# A nanobody against the helical surface of FlgN

A helical surface that mixes nonpolar side chains with charged ones poses a double problem. A binder must shield the nonpolar atoms from water while leaving nearby charges either solvated or suitably paired. Here the target is the flagellar protein FlgN from Phyllobacteriaceae, possibly a single domain of it, and the binder is a 118-residue nanobody. Every structure and every verdict on binding below comes from computation rather than experiment.

Target sequence: MSSLDTDDRVLKVLNRLDAVLDFENTALGTDPDFDVEASNVLKSRCLYELSTLTEAVQPEQMSGRHGEMLVAIRGKLERNTAKVKAHLDAVRKVTDLLRDAAQEAEADGTYTADQFYMREVI

Starting nanobody: QVQLQESGGGLVQAGGSLRLSCAASGTIFGLLYGGWYRQAPGKERELVAGIAGKHQKVYADSVKSRFTISRDNAKNTVYLQMNSLKPEDTAVYYCAALDGGDDGGLYWGQGTQVTVSS

The predicted pose of the binder on its target:
Amino acid sequence: MSSLDTDDRVLKVLNRLDAVLDFENTALGTDPDFDVEASNVLKSRCLYELSTLTEAVQPEQMSGRHGEMLVAIRGKLERNTAKVKAHLDAVRKVTDLLRDAAQEAEADGTYTADQFYMREVI
Amino acid sequence: QVQLQESGGGLVQAGGSLRLSCAASGTIFGLLYGGWYRQAPGKERELVAGIAGKHQKVYADSVKSRFTISRDNAKNTVYLQMNSLKPEDTAVYYCAALDGGDDGGLYWGQGTQVTVSS
Repeated sequence: MSSLDTDDRVLKVLNRLDAVLDFENTALGTDPDFDVEASNVLKSRCLYELSTLTEAVQPEQMSGRHGEMLVAIRGKLERNTAKVKAHLDAVRKVTDLLRDAAQEAEADGTYTADQFYMREVI
Repeated sequence: QVQLQESGGGLVQAGGSLRLSCAASGTIFGLLYGGWYRQAPGKERELVAGIAGKHQKVYADSVKSRFTISRDNAKNTVYLQMNSLKPEDTAVYYCAALDGGDDGGLYWGQGTQVTVSS
């Protein structure tokens, strides 16, 4: 693969990541119905593809050709990381509450397998 | 190859309404995201509204409750209904579409000017 072909593919992946981050950063904290898992798959795919493409490219080649875009994407990633952390902290608090309630039910000594009913989901 | 064409821009007085359309030519299968961006002179391009799948819509805080994004799959068209327009909404509006297939191609329209006068 030539350096020009690699450069074009890097630019395409960066543009795609840029758009995915815009969508996720706009939705997190404002849209409770946002499909975070679907967005994470897209984001992870972009990051994996970038890591693969950049194995054959020196860092100074990246910054020289894509510098402004890399700076912009880093800023979006930093905001994204902060928003994702806030989301995960909220989920963690609910998970901790549910775990504590389950442990109290077990401590009563009345817990049995029949009282733990799992609903099948198709 | 996918091409996006915007229409519906123009000059409107504050408080007025416009409806932008973005028509895709060619086949988009697995469209993950359709969106409208805007860029005012001297400012960075910003996402205004986005639509993913059938039901997921996102809006910038500055346009919430005033703008509505929608999609007509039969016409391969994404719409932006803009109500209660303000002078700060003045910008070039760009349509963007992310194809979820193969390489995940991102496509842009050429832009349509929206000017809101006071």

Residues are numbered sequentially along each chain, without an antibody numbering scheme. Each round mutates the working design, the best nanobody so far, and is compared with it. At the outset, the nanobody has no reliably predicted placement on FlgN.

## The CDR2 region

In round 1, Gly50Ser ranks lower. The mutation adds a small polar side chain in the binder's CDR2, but neither version settles into a credible pose, so no contact can explain the difference. The starting sequence stays.

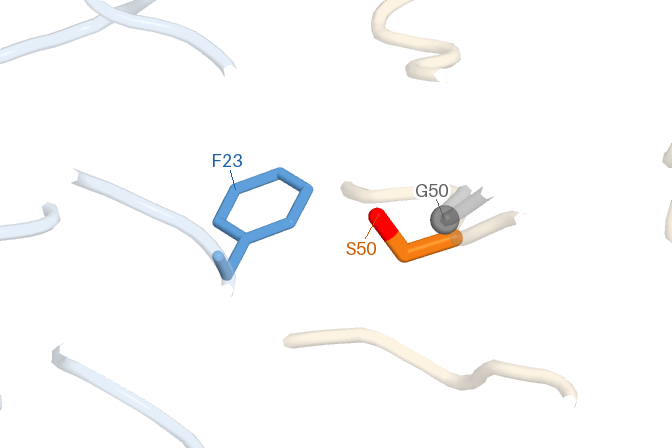
Gly50Ser beside the target's Phe23, with the old side chain in gray, the new one in orange and target residues in blue. The close-ups each come from a single predicted structure, whose polar contacts are dashed; the text goes by what most predictions agree on, which may be fewer bonds.

Round 2 introduces Lys54Asn, which is predicted to be strongly advantageous and is carried forward. The nanobody now adopts a definite pose, yet Asn54, in CDR2, makes no persistent contact with FlgN. The benefit is presumably indirect: a short neutral amide in place of a long cation may alter the loop's shape or remove an unfavorable charge.

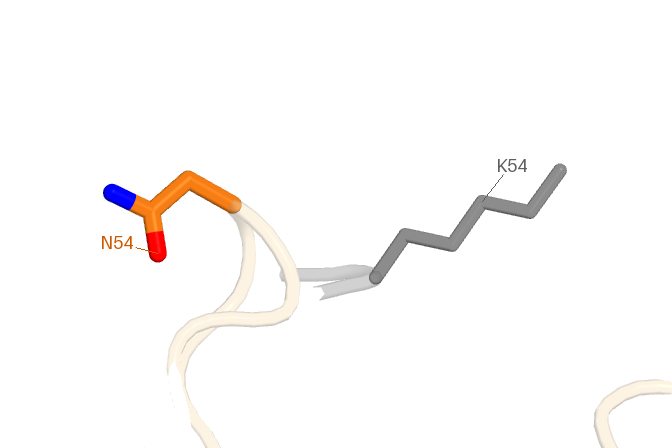
Lys54Asn, with the old binder laid onto the new pose and no target residue close enough to be drawn.

## The nonpolar patch and its rim

With Tyr33Lys in round 3, computed binding goes down sharply. In the working design, this CDR1 tyrosine lies against the target's Ala19, Val20, Phe23 and Leu42, a wholly nonpolar group. With lysine there, no dependable pose remains. A flexible chain ending in a compact charge is probably a poor substitute for a flat ring on such a surface, and Tyr33 stays.

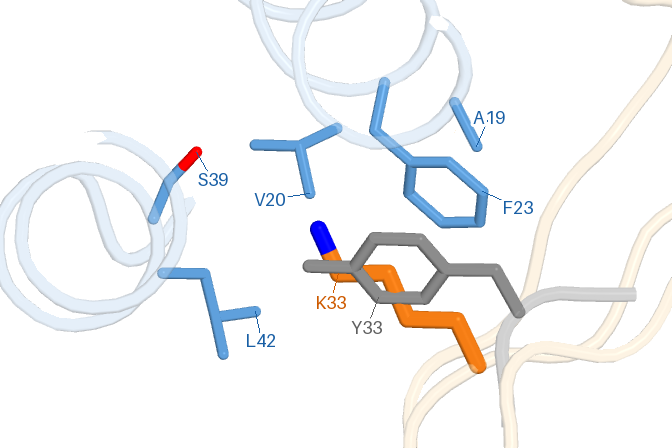
Tyr33Lys among the target's Ala19, Val20, Phe23, Ser39 and Leu42.

Round 4 pairs Tyr33Phe/Val58Ala, and the combination is predicted to be tolerated. Phe33 keeps only the contact with the target's Phe23. In CDR2, Val58 touches the target's Phe23, Thr26 and Phe34, whereas the smaller alanine exchanges Phe34 for Ala27. Elsewhere, the binder's Leu106 gains Ala19 and its Leu47 loses Phe23. Packing appears to be redistributed without net gain, and neither mutation is kept.

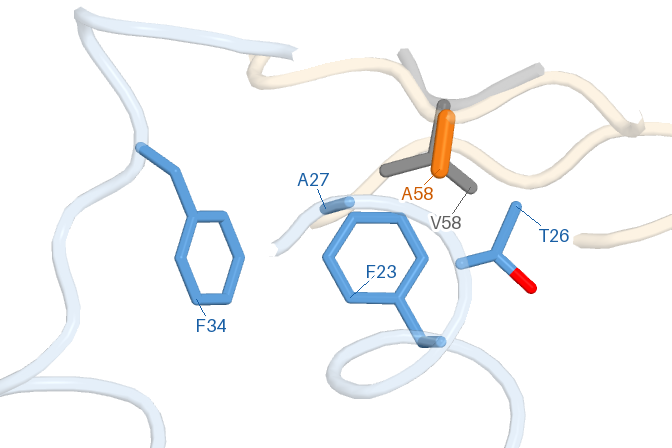
Val58Ala with the target's Phe23, Thr26, Ala27 and Phe34.

Gly104Asp, in round 5, leaves the ranking essentially unchanged. The CDR3 glycine only grazes the target's Lys12 and Arg16, while aspartate rests against Lys12 and forms a salt bridge with it. An ion pair near solvent often earns little more than it costs to strip water from its partners, which may be the case here. Glycine is retained.

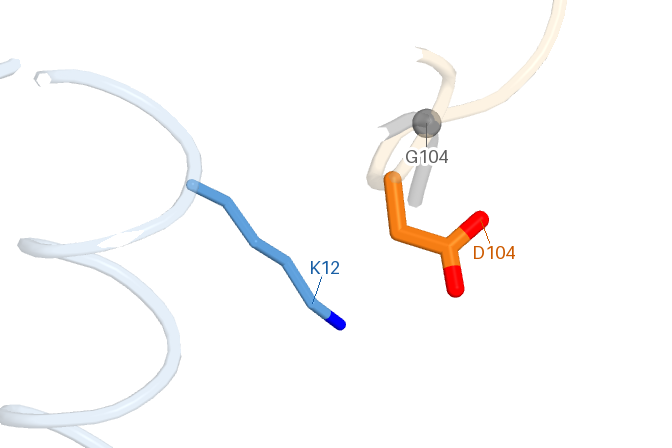
Gly104Asp next to the target's Lys12.

In round 6, Tyr33Arg is predicted to be tolerated, though it is not adopted. Arginine holds on to the target's Phe23 but gives up Ala19, Val20 and Leu42. The binder's Gly104 gains a backbone hydrogen bond to Arg16, and its Leu106 reaches Ala19. Against this, binder residues Leu47 and Val58 lose Phe23 and Phe34 respectively, and Lys64 loses its hydrogen bond to the target's Thr30 backbone.

Positive charge alone therefore cannot explain the lysine result. A plausible inference is that position 33 needs a broad, flat group to lay against Phe23, which arginine's guanidinium supplies and lysine lacks.

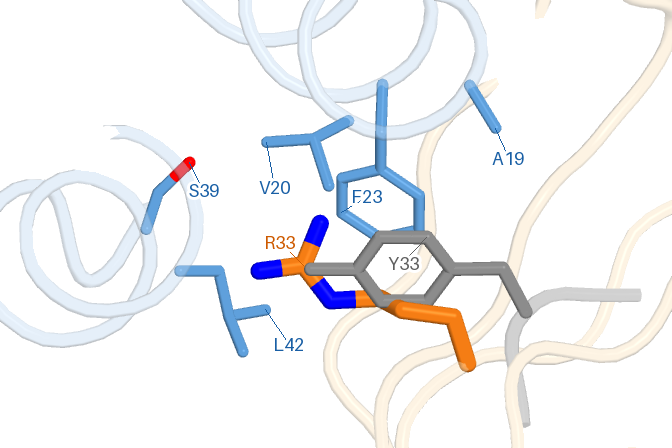
Tyr33Arg with the target's Ala19, Val20, Phe23, Ser39 and Leu42.

Round 7 combines Ala52Leu/Val58Ala, which is expected to enhance affinity, and both mutations enter the working design. Ala52 in CDR2 scarcely reaches the target's Phe23, whereas leucine packs against both Phe23 and Ser39. Ala58 again trades Phe34 for Ala27. The binder's Gly104 gains the backbone hydrogen bond to Arg16 and its Leu106 meets Ala19, while its Tyr33 releases Val20 and its Tyr37 loses both packing and a hydrogen bond with Asp22.

Leucine filling space beside an aromatic ring is an attractive explanation, but neither mutation is tested alone, so the credit belongs to the pair.

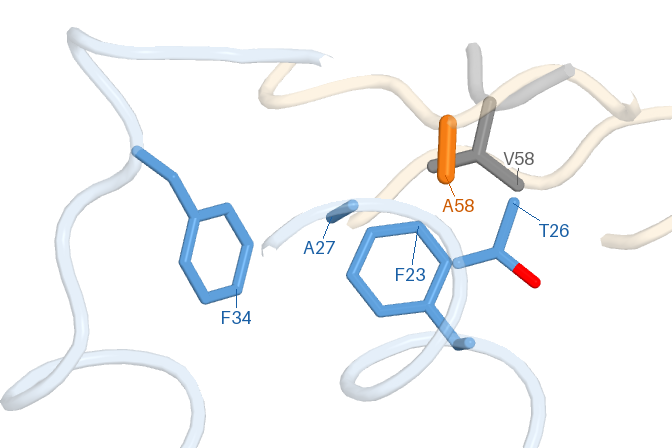
Val58Ala with the target's Phe23, Thr26, Ala27 and Phe34.

Gly50Trp/Leu52Met, in round 8, is predicted to be severely damaging. Beforehand, Gly50 just brushes the target's Phe23, and Leu52 packs against Phe23 and Ser39. Afterward, the complex has no trustworthy pose. Tryptophan may be too large for the space, and methionine may fit less snugly than branched leucine, but the effects cannot be separated. Both are discarded.

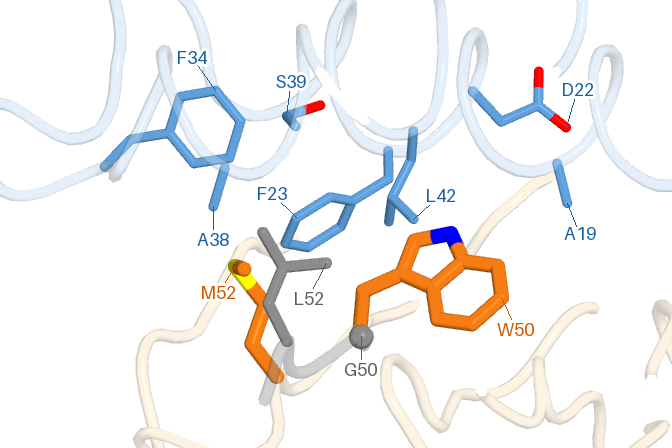
Gly50Trp/Leu52Met with target residues including Asp22, Phe23, Phe34, Ser39 and Leu42.

Round 9 brings Tyr33Asp/Gly104Glu, and the design ranks far lower. Asp33 abandons the target's Phe23 and only skims Leu42, while Glu104 trades the backbone hydrogen bond to Arg16 for a marginal contact. The binder's Tyr37 regains its hydrogen bond to Asp22, but its Leu32 loses Leu42, Leu52 loses Ser39, and Lys64 loses the Thr30 backbone. A short, strongly hydrated carboxylate is ill suited to covering a nonpolar patch, making Asp33 the likelier cause, although Glu104 may contribute. Neither is kept.

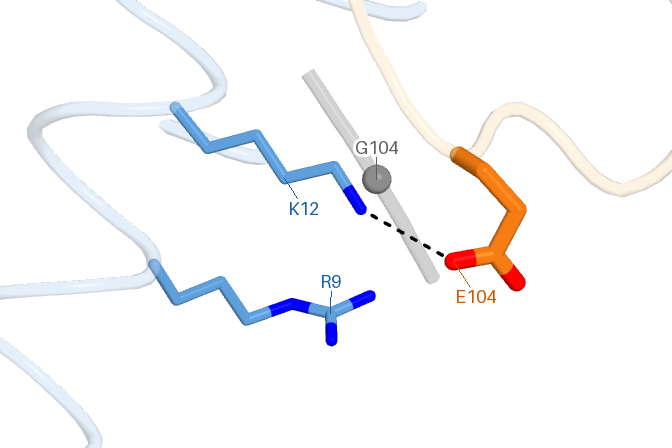
Gly104Glu near the target's Arg9 and Lys12.

## The edges of CDR3 and CDR2

The charge reversal Asp103Lys, in round 10, makes no appreciable difference to computed binding. Both side chains at this CDR3 position have only glancing contact with the target's Lys12. They probably remain largely in water, where their charge is screened. Asp103 stays.

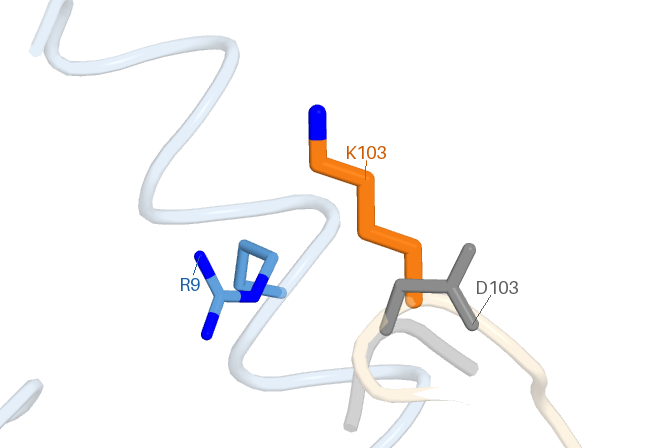
Asp103Lys near the target's Arg9.

In round 11, Lys57Tyr is expected to reduce affinity and is set aside. Lysine and tyrosine at this CDR2 position both sit at the fringe of the target's Phe23, Ala27 and Asp31, so the ring finds no real packing partner. The binder's Leu52 even gains Leu42, and its Gln56 gains Phe23. The contacts do not account for the decline.

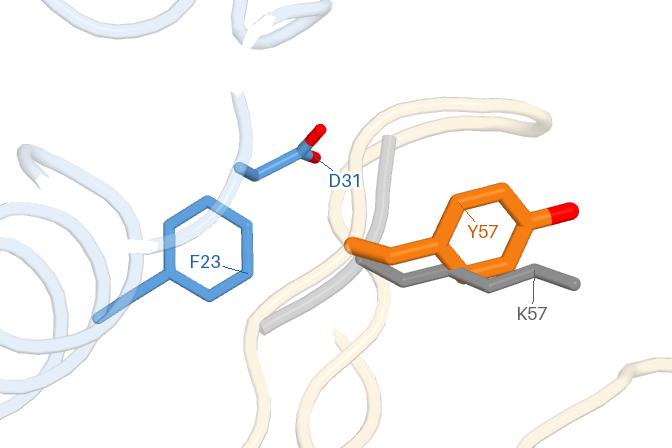
Lys57Tyr with the target's Phe23 and Asp31.

## The surface around the target's Arg16

Leu98Ile ranks higher in round 12 and joins the working design. Both isomers pack against the target's Arg16, whose long aliphatic stem can partner a nonpolar side chain. The visible gain is elsewhere in CDR3, where Leu106 now also contacts the target's Asn15. Isoleucine branches closer to the backbone, and this may restrain the loop in a way that seats Leu106 better.

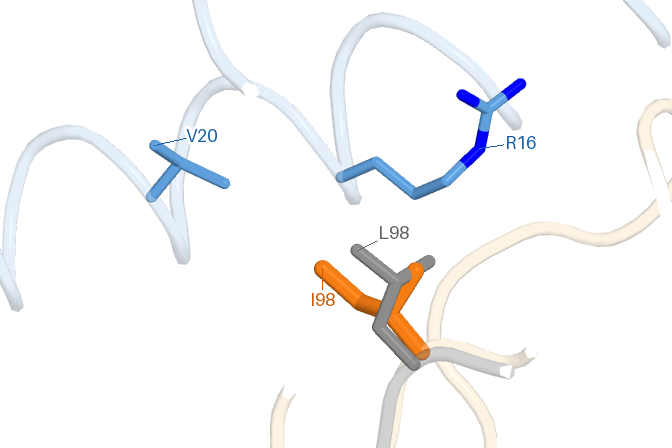
Leu98Ile with the target's Arg16 and Val20.

Round 13 tests Lys57Thr/Gly104Gln, which is predicted to be neutral. Like lysine, Thr57 stays at the margin of the target's Phe23, Ala27 and Phe34, and it also grazes Asp31. Gln104 preserves the backbone hydrogen bond to Arg16 and adds packing against Arg16 and Arg45, while the binder's Asp103 gains its own backbone hydrogen bond to Arg16. The added contacts bring no net benefit, and the pair is not adopted.

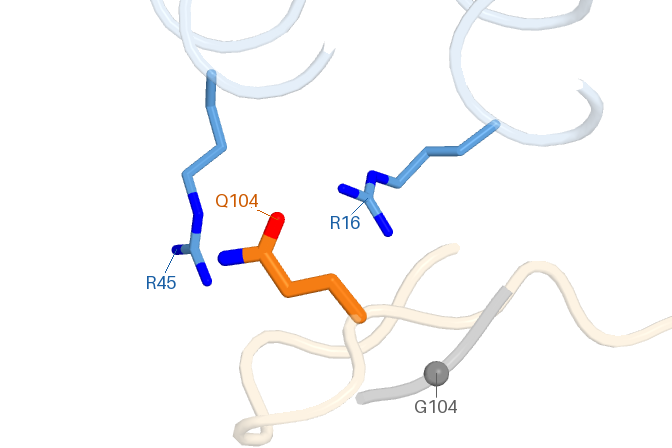
Gly104Gln between the target's Arg16 and Arg45.

Gly104Gln alone, in round 14, ranks about level with the working design. The same contacts with the two target arginines appear, along with a backbone hydrogen bond from the binder's Asp102 to Arg45. These polar interactions may simply replace ones that water already provides. Position 104 remains glycine.

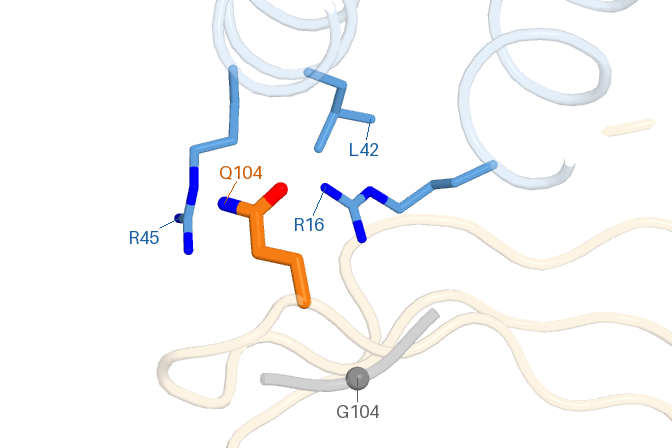
Gly104Gln with the target's Arg16, Leu42 and Arg45, the old binder laid onto the new pose.

## Flanking contacts in CDR3 and CDR2

With Leu106Thr in round 15, computed binding goes down. Leucine covers the target's Asn15 and Ala19. Threonine keeps Asn15 and hydrogen bonds to the backbone of Asn15 and Arg16, but no longer packs against Ala19. Across the interface, the binder's Leu52 loses Ala38, and its Gln56 loses a hydrogen bond to the Asp35 backbone. Backbone groups in a helix are mostly satisfied already, so the new bonds probably fail to repay the lost nonpolar contact. Leucine is retained.

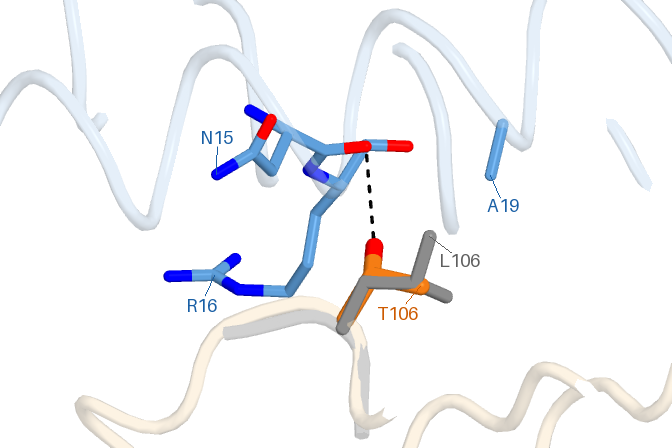
Leu106Thr with the target's Asn15, Arg16 and Ala19.

In round 16, Ile98Gln/Asp102Met is predicted to be damaging. Gln98 still lies against the target's Arg16, though with a more polar side chain. Asp102 forms a salt bridge with the target's Arg45, despite the like charge of Glu49 nearby, whereas methionine finds no lasting partner. Losing the ion pair, losing isoleucine's shape, or both could be responsible. The working design is unchanged.

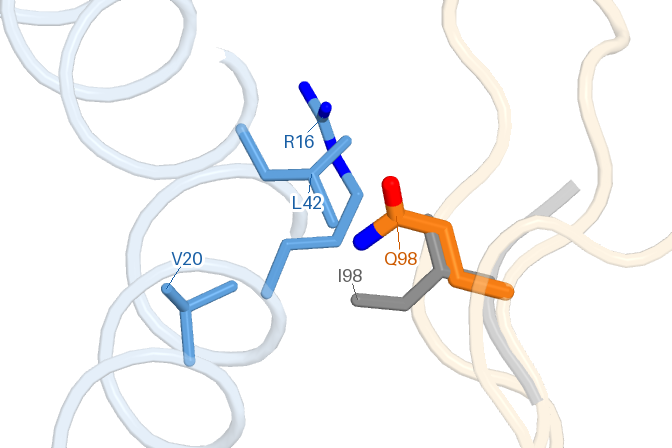
Ile98Gln with the target's Arg16, Val20 and Leu42.

Lys57Thr by itself, in round 17, is predicted to be tolerated but is not taken up. Lysine lightly touches the target's Phe23, Ala27 and Phe34, and threonine does the same with only Phe23 and Ala27. Neither appears to contribute much to the interface.

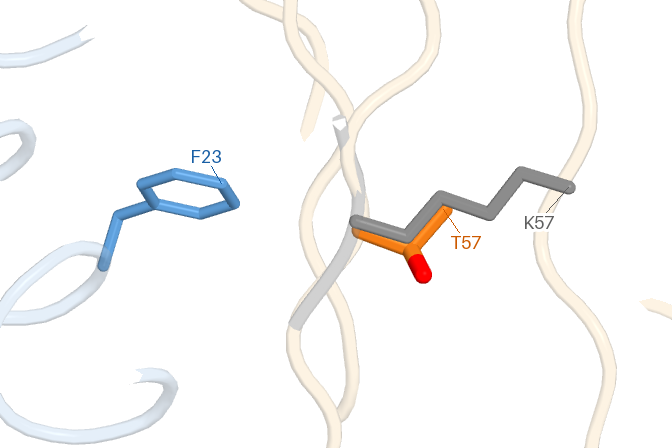
Lys57Thr near the target's Phe23.

## The interface as a whole

The best design is the one from round 12, carrying Ala52Leu/Lys54Asn/Val58Ala/Leu98Ile. It ranks far higher than the starting nanobody, and its interface is predicted with moderate confidence.

Final nanobody: QVQLQESGGGLVQAGGSLRLSCAASGTIFGLLYGGWYRQAPGKERELVAGILGNHQKAYADSVKSRFTISRDNAKNTVYLQMNSLKPEDTAVYYCAAIDGGDDGGLYWGQGTQVTVSS

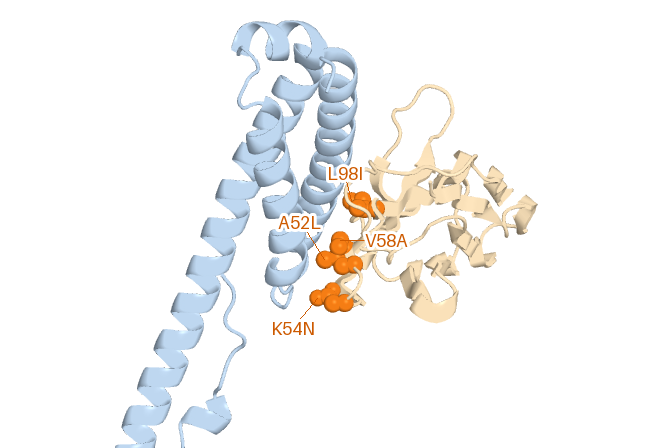
The whole final complex, with the target in pale blue, the binder in pale orange and the side chains that differ from the start as orange spheres.

The predictions favor a binder that surrounds the target's Phe23 with a flat side chain at position 33, preferably aromatic, and the pairing of Leu52 with Ala58. Nonpolar residues extend this core, with the binder's Leu32 on Leu42 and its framework Leu47 on Asp22 and Thr26. In CDR3, the models prefer isoleucine at 98 against the target's Arg16 and leucine at 106 over Asn15 and Ala19. They also favor asparagine over lysine at 54, even without direct contact.

Polar contacts complete the modelled rim. The binder's Gln56 and Lys64 bond to the target backbone at Asp35 and Thr30, its Asp102 pairs with Arg45, and its Gly104 backbone bonds to Arg16. Adding further polar contacts at 104 brings no predicted gain, and the charge at 103 seems to matter little.

The predictions argue against lysine at 33, serine at 50, tyrosine at 57 and threonine at 106. With less certainty, since each is tested only in a pair, they also disfavor aspartate at 33, tryptophan at 50 and removal of the carboxylate at 102.